The target is the DUF6455 domain-containing protein from Marinobacter.

Target sequence: MIGRLADRLIASQYQMAVKSLQMEAPDALEQIVAQADPALDSSVAAEIERLLRTRGAPFVRFEKTLMPQMQARFGVTEEQMGTLEAKELAAMKKRCSSCSEAARCWQALRGGESAERCREFCPNAGDFEHLADGVR

Starting minibinder sequence: QTFEEGMFAAIALAVGVAGDPIKGKEIARIFRDNLDYLLQISNSEFTAIARKYFKDAGVSKEEQDKLIKLLLLYKMGLRFKRGLPATAPN

Co-folded model of the target and the binder:
């Protein structure tokens, strides 16, 4: 009984800490997102996912934090990315930066989900799969 | 309440409920008084120090783990606000 009260209290402190990070150190929040740490506490992760889903973390740049990790998830090398024209790369970054699935993306990265599972939400999945096939 | 003050409030409150209220306030004061040092040591050293204090205050291992993860989040944010790399060495 006392342990359950303490657990709920600690969970609410996570919410407050994440909110405070967004308000006082948004660059630190972006770095936490970029780490995609699977060991991050579930209460912290849930609050960050909520902020990503509601656009409550506007300083987090998805094309800088999430897109490189999705590239690696689909098995795309830097050499393969280098075959893209500047317009193609810019289009991929724009699709990621405006993506409505950032919370799902971050969850998938933290969880080590397969490229097959990531195809269900990632707007760049088709481009990544094309690049990974080595078609030149 | 500032982000830094939130850290010490979290210690006092969580340790107070999960362990001992008097020790919770004492540990919060110790962390406040030594914050510059605690922010510069490795995450492993920070974890060991925090675990010892929380264990001595009667906090269960499960709740120690949860509280320490919360404090590592605070450590990261405070390091960043002070111009350090957000992640400390392990």
């Amino acid at each position: 009984m006392i342990g359950r009260l303490a657990d709920r209290l600690i969970a609410s402190q996570y919410q407050m800490a994440v909110k405070s990070l967004q308000m006082e150190a948004p660059d630190a929040l972006e770095q936490i997102v970029a780490q995609a740490d699977p060991a991050l506490d579930s209460s912290v992760a849930a609050e960050i996912e909520r902020l990503l889903r509601t656009r409550g973390a506007p300083f987090v740049r998805f094309e800088k934090t999430l897109m490189p990790q999705m590239q690696a998830r689909f098995g795309v090398t830097e050499e393969q990315m280098g075959t893209l024209e500047a317009k193609e790369l810019a289009a991929m970054k724009k699709r990621c930066s405006s993506c409505s699935e950032a919370a799902r993306c971050w969850q998938a990265l933290r969880g080590g989900e397969s490229a097959e599972r990531c195809r269900e939400f990632c707007p760049n999945a088709g481009d990544f799969e094309h690049l990974a096939d080595g078609v030149r | 309440q500032t982000f830094e003050e939130g850290m010490f409030a979290a210690i006092a409150l969580a340790v107070g409920v999960a362990g001992d209220p008097i020790k919770g306030k004492e540990i919060a004061r110790i962390f406040r008084d030594n914050l510059d040092y605690l922010l510069q040591i490795s995450n492993s050293e920070f974890t060991a120090i925090a675990r010892k204090y929380f264990k001595d205050a009667g906090v269960s291992k499960e709740e120690q783990d949860k509280l320490i993860k919360l404090l590592l989040l605070y450590k990261m944010g405070l390091r960043f606000k002070r111009g350090l790399p957000a992640t400390a060495p392990n």

All structures and binding effects here are computed rather than measured, and may be mistaken.

## Trial 1: E63K and K66S

With E63K and K66S, both in binder helix 4, predicted binding is essentially unchanged. K63 turns a repulsion with target D7 into a salt bridge and lies against target G3, A6 and I10. Meanwhile, S66 gives up the bridge that K66 makes to the same aspartate, so gain and loss may cancel. The starting design remains the current lead.

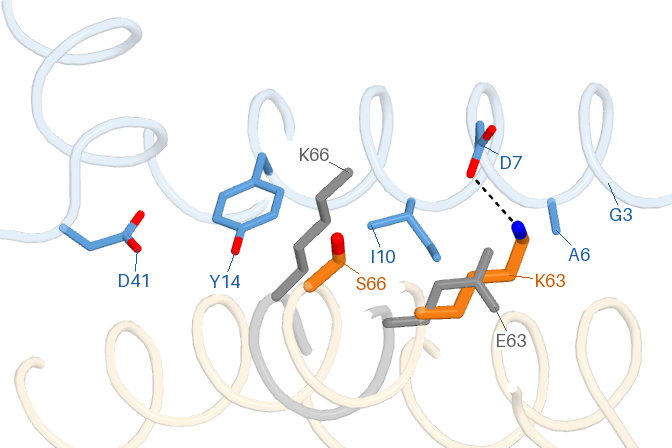
E63K and K66S near target D7, I10 and Y14, with old side chains in gray, new ones in orange and target residues in blue. Here and below, any dashes link polar atoms that lie close in one sampled model; only those that persist from model to model count as bonds in the text.

## Trial 2: A10S and Y74H

A10S in helix 1 and Y74H in helix 4 make predicted binding much stronger. Serine keeps alanine's contact with target Q13 and adds a hydrogen bond to it, while histidine puts a smaller ring against target A17. The hydrogen bond is a plausible cause, but neither mutation is tested alone. Both are carried forward in the current lead.

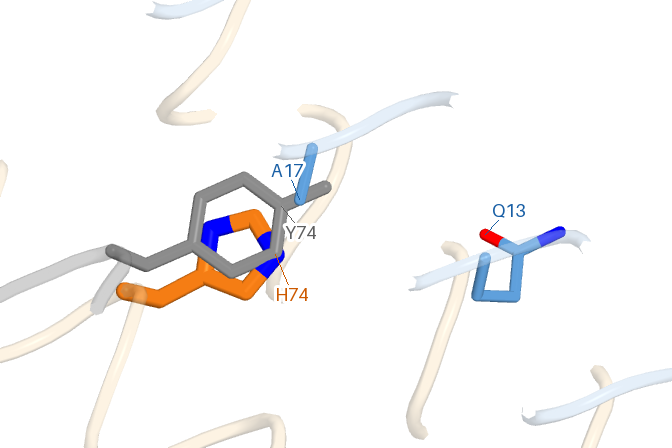
Y74H beside target Q13 and A17.

## Trial 3: F3W

F3W, near the start of helix 1, comes out far behind in the prediction. Phenylalanine rests on target A17, S20 and L21 and has a backbone hydrogen bond with target E24. The tryptophan variant cannot be placed reliably, so its contacts are unknown, though the double ring may be too bulky here.

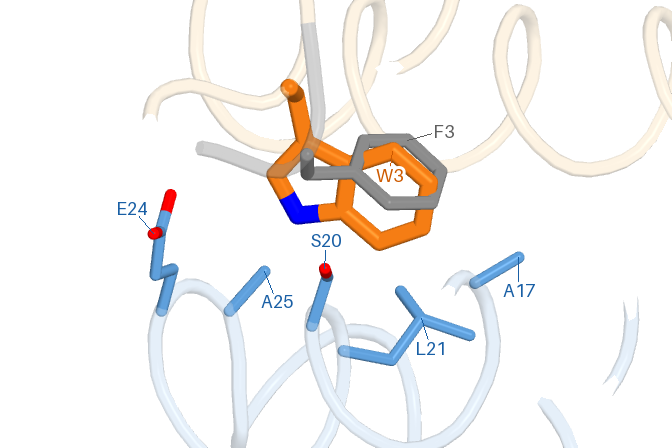
F3W with target A17, S20, L21 and E24.

## Trial 4: F80R

Predicted binding is sharply reduced by F80R in helix 4. Phenylalanine lies across target D27, A28 and Q31. Arginine keeps the A28 contact and forms a salt bridge with D27 but leaves Q31, while binder L73 gains target L21. This patch seems to value a nonpolar side chain above a charge pair.

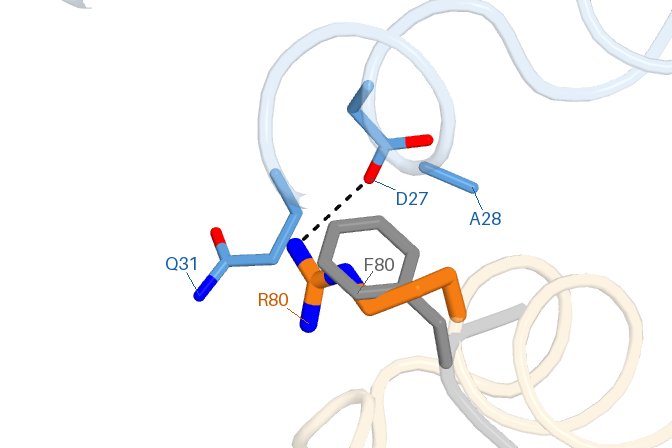
F80R facing target D27, A28 and Q31.

## Trial 5: Q1F and E62G

Q1F at the binder's N-terminus and E62G in helix 4 are together expected to hurt greatly. Q1 only grazes target M16, S20 and E24, and E62 sits near the like-charged target D7. The modelled variant is too uncertain for contacts to explain the loss. Glycine may destabilize the helix, but either mutation could be responsible.

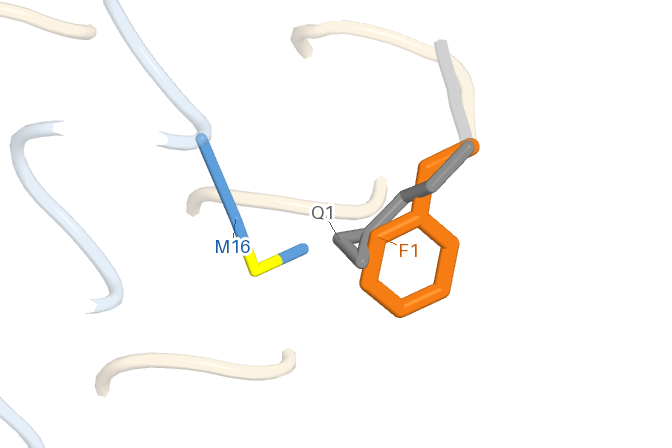
Q1F near target M16.

## Trial 6: L73F

Predicted binding is stronger with L73F in helix 4. In the current lead, leucine reaches only target V44, whereas phenylalanine also covers target A17, V18 and L21. The larger ring probably fills this hydrophobic patch more completely. Nearby, binder F80 trades target D27 for I32, and binder K81 gains target L21. L73F joins the current lead.

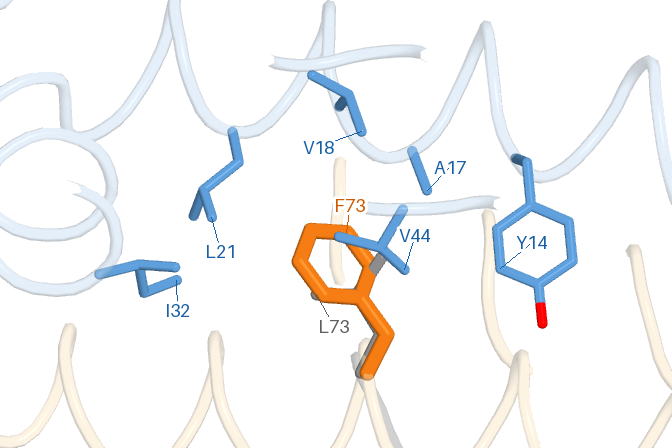
L73F among target A17, V18, L21 and V44.

## Trial 7: T2R and G77I

T2R in the N-terminal loop and G77I in helix 4 leave predicted binding much weaker. Binder position 2 stays at the fringe, near target E24. I77 presses on target L21, which glycine only skirts, but binder F73 and K81 lose that leucine and binder F80 loses target I32. This suggests that isoleucine crowds its neighbors, although T2R may contribute.

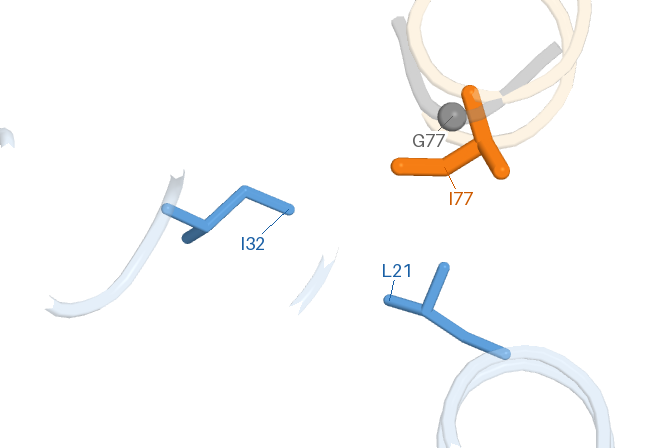
G77I with target L21 and I32.

## Trial 8: K66N and K81F

The helix 4 pair K66N and K81F comes out behind in the prediction. N66 replaces a salt bridge to target D7 with a hydrogen bond. F81 still touches target L21 and A25 but cannot pair with target E24, and binder F80 loses target I32. Removing both positive charges from beside acidic partners may account for the drop.

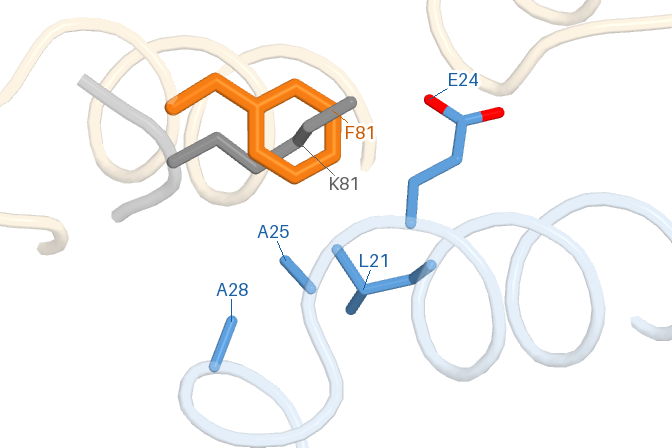
K81F beside target L21, E24 and A25.

## Trial 9: A14S and E63W

A14S in helix 1 and E63W in helix 4 leave predicted binding about the same. S14 exchanges alanine's contact with target I10 for a hydrogen bond to target Q13. W63 removes a negative charge near target D7 and spreads over target A6, D7 and I10. The new contacts bring no net benefit, and neither mutation is kept.

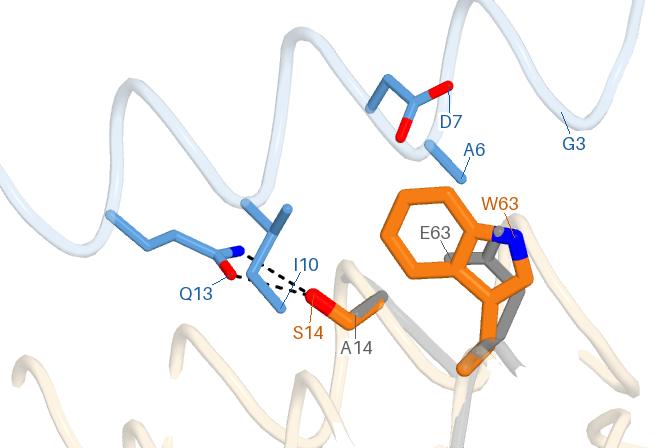
E63W and A14S around target A6, D7, I10 and Q13.

## Trial 10: A14V and F80L

Predicted binding is improved by A14V in helix 1 together with F80L in helix 4. Valine offers target I10 more nonpolar surface than alanine does. Leucine retains target A28 and I32 while releasing the polar Q31, and binder E62 is no longer close to target D7. A closer hydrophobic fit at either site could explain the gain. Both mutations enter the current lead.

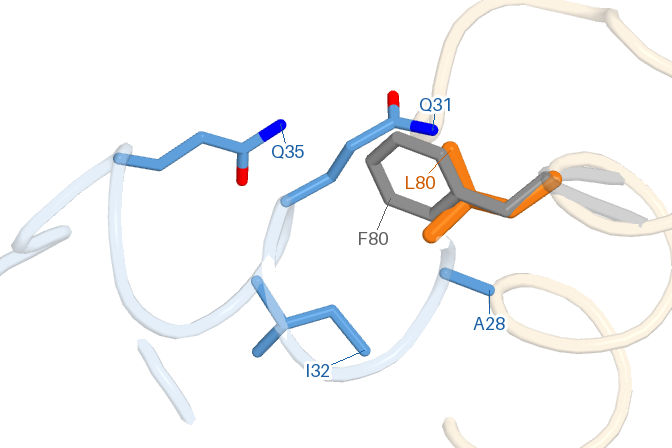
F80L against target A28, Q31 and I32.

## Trial 11: L80M and K81N

L80M and K81N, neighbors in helix 4, come out level in the prediction. Methionine keeps leucine's contacts with target A28 and I32 and adds Q31. Asparagine loses the salt bridge to target E24 and only brushes target L21, A25 and A28. Either that bridge is dispensable or methionine offsets its loss. The current lead is unchanged.

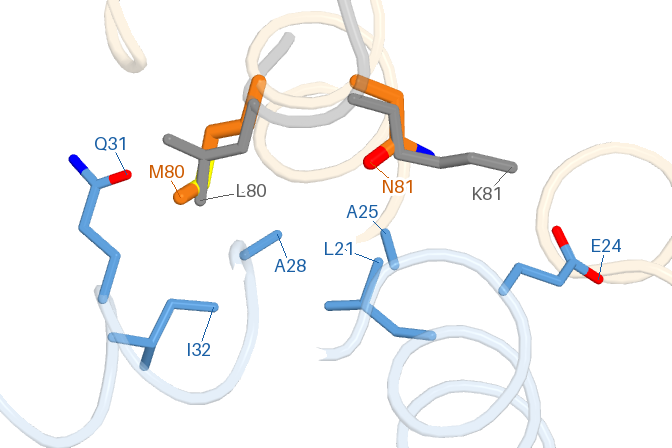
L80M and K81N near target E24, A28, Q31 and I32.

## Trial 12: F3Y and L80S

The combination of F3Y and L80S is expected to hurt. Tyrosine preserves phenylalanine's contacts with target A17, S20, L21 and E24. S80 stays on target A28 and hydrogen-bonds to Q31 but loses I32. Elsewhere, binder F73 picks up target I32 and binder T87 hydrogen-bonds to target Q35. As with F80R, a polar residue at binder position 80 may be the problem, though tyrosine could share the cost.

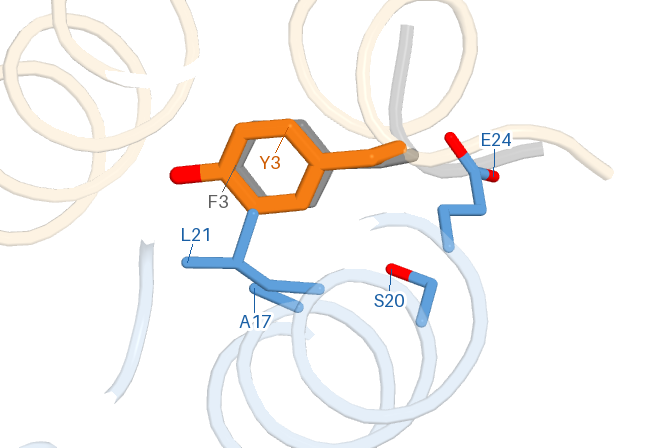
F3Y with target A17, S20, L21 and E24.

## Trial 13: F3L and M76K

Predicted binding holds steady with F3L in helix 1 and M76K in helix 4. L3 meets the same target residues as phenylalanine. K76 keeps methionine's contact with target I32 and adds a salt bridge to target D37. Both may be tolerated, or the bridge may mask a cost of the smaller leucine. Neither is carried forward.

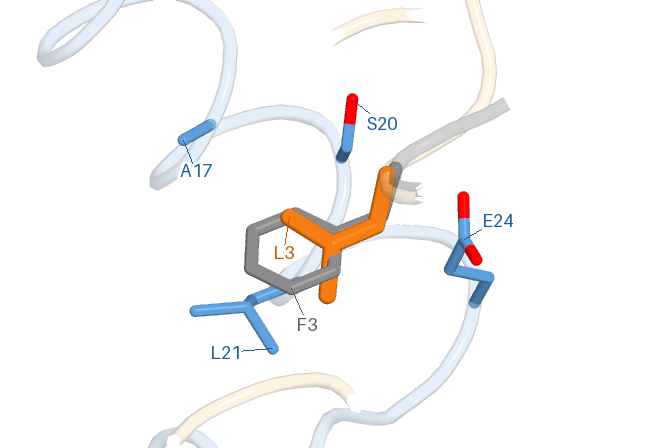
F3L beside target A17, S20, L21 and E24.

## Trial 14: F3Y and L70K

Pairing F3Y with L70K in helix 4 makes predicted binding much weaker. Y3 again keeps the original contacts. K70 retains leucine's contacts with target Q13 and Y14 and adds I10. Binder K69 gains a salt bridge to target D41, but binder F73 loses target L21. Burying a charge at binder position 70 is a likely cost, although this trial does not separate it from F3Y.

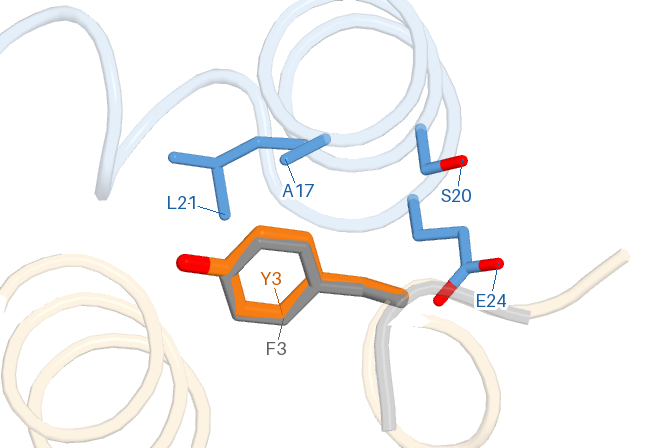
F3Y facing target A17, S20, L21 and E24.

## Trial 15: K66M and L67V

K66M and L67V in helix 4 have little effect on predicted binding. Methionine loses the salt bridge but lies along target D7 and I10, with a backbone hydrogen bond to target Y14. V67 gives up leucine's marginal contact with target I10. The charge at binder position 66 thus appears replaceable, and the current lead stands.

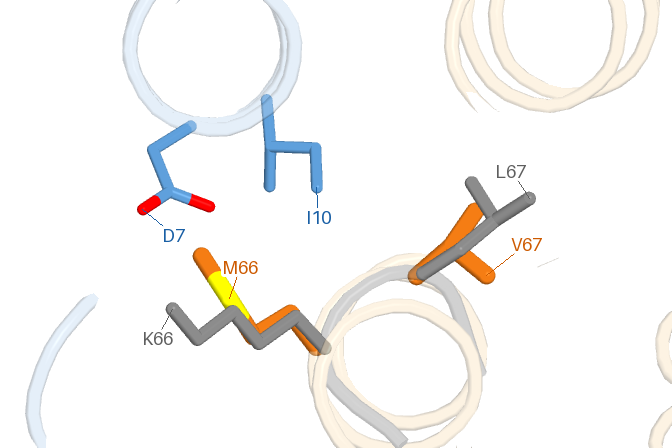
K66M and L67V near target D7 and I10.

## Trial 16: F3L and L13K

With F3L and L13K, both in helix 1, predicted binding is reduced. This time L3 keeps target A17 and the backbone bond with E24 but loses S20 and L21. Binder K81 also loses target L21. K13, like the leucine it replaces, only skims target L9 and Q13. Thinner coverage of target L21 may explain the result, though the added charge could matter too.

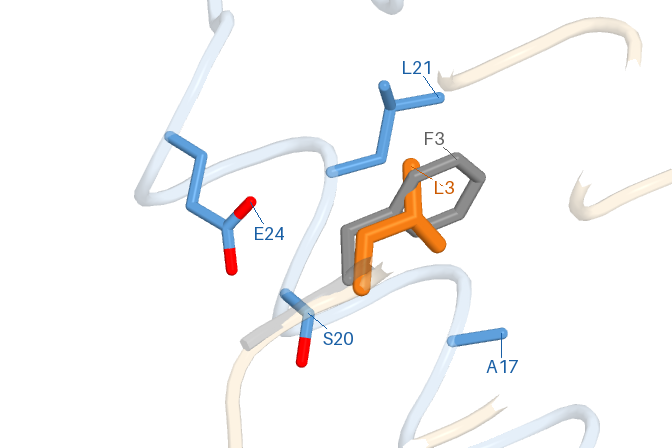
F3L with target A17, S20, L21 and E24.

## Trial 17: F3L and E63I

F3L combined with E63I in helix 4 falls behind in the prediction. I63 keeps glutamate's contact with target A6 and removes the repulsion with target D7. However, binder L3 and K81 both lose target L21. The pattern suggests that leucine covers this surface less dependably than phenylalanine, although F3L is never tested alone.

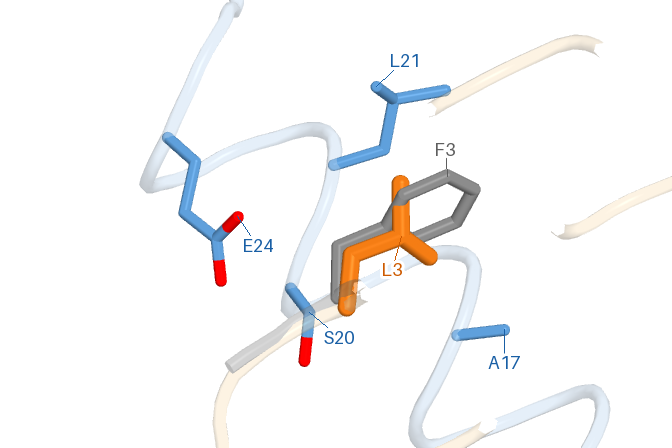
F3L near target A17, S20, L21 and E24.

## The best design and what the target favors

The best design overall comes from trial 10 and carries A10S, A14V, L73F, Y74H and F80L. Its predicted binding is much stronger than that of the starting design, and its interface is modelled with confidence.

Final minibinder sequence: QTFEEGMFASIALVVGVAGDPIKGKEIARIFRDNLDYLLQISNSEFTAIARKYFKDAGVSKEEQDKLIKLLLFHKMGLRLKRGLPATAPN

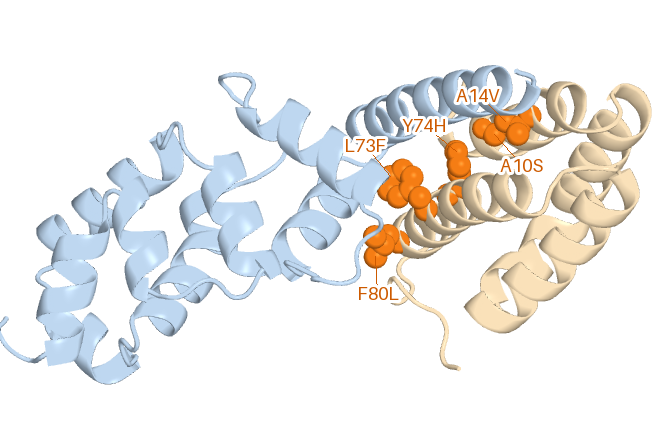
The final complex, with the target in pale blue, the binder in pale orange and the mutated side chains as orange spheres.

The predictions favor a binder whose helices 1 and 4 cover the target's helical surface with well-fitted nonpolar side chains. The clearest cases are phenylalanine at binder position 73, against target A17, V18, L21 and V44, and at position 3, against target A17, S20 and L21. Leucine suits binder position 70, beside target Q13 and Y14, and position 80, beside target A28 and I32. Binder S10, hydrogen-bonded to target Q13, is favored together with H74 on target A17, as is binder V14 on target I10 together with L80.

Charge appears less decisive in the predictions. Binder K66 and K81 pair with target D7 and E24, yet variants lacking either bridge can come out level, while the one lacking both falls behind. No variant that replaces binder E63 comes out ahead.

The predictions argue most directly against tryptophan at binder position 3 and arginine at 80. On the less certain evidence of paired mutations, they also discourage leucine or tyrosine at 3, glycine at 62, lysine at 70, a bulky side chain at 77 and serine at 80, along with changes that loosen the packing around target L21.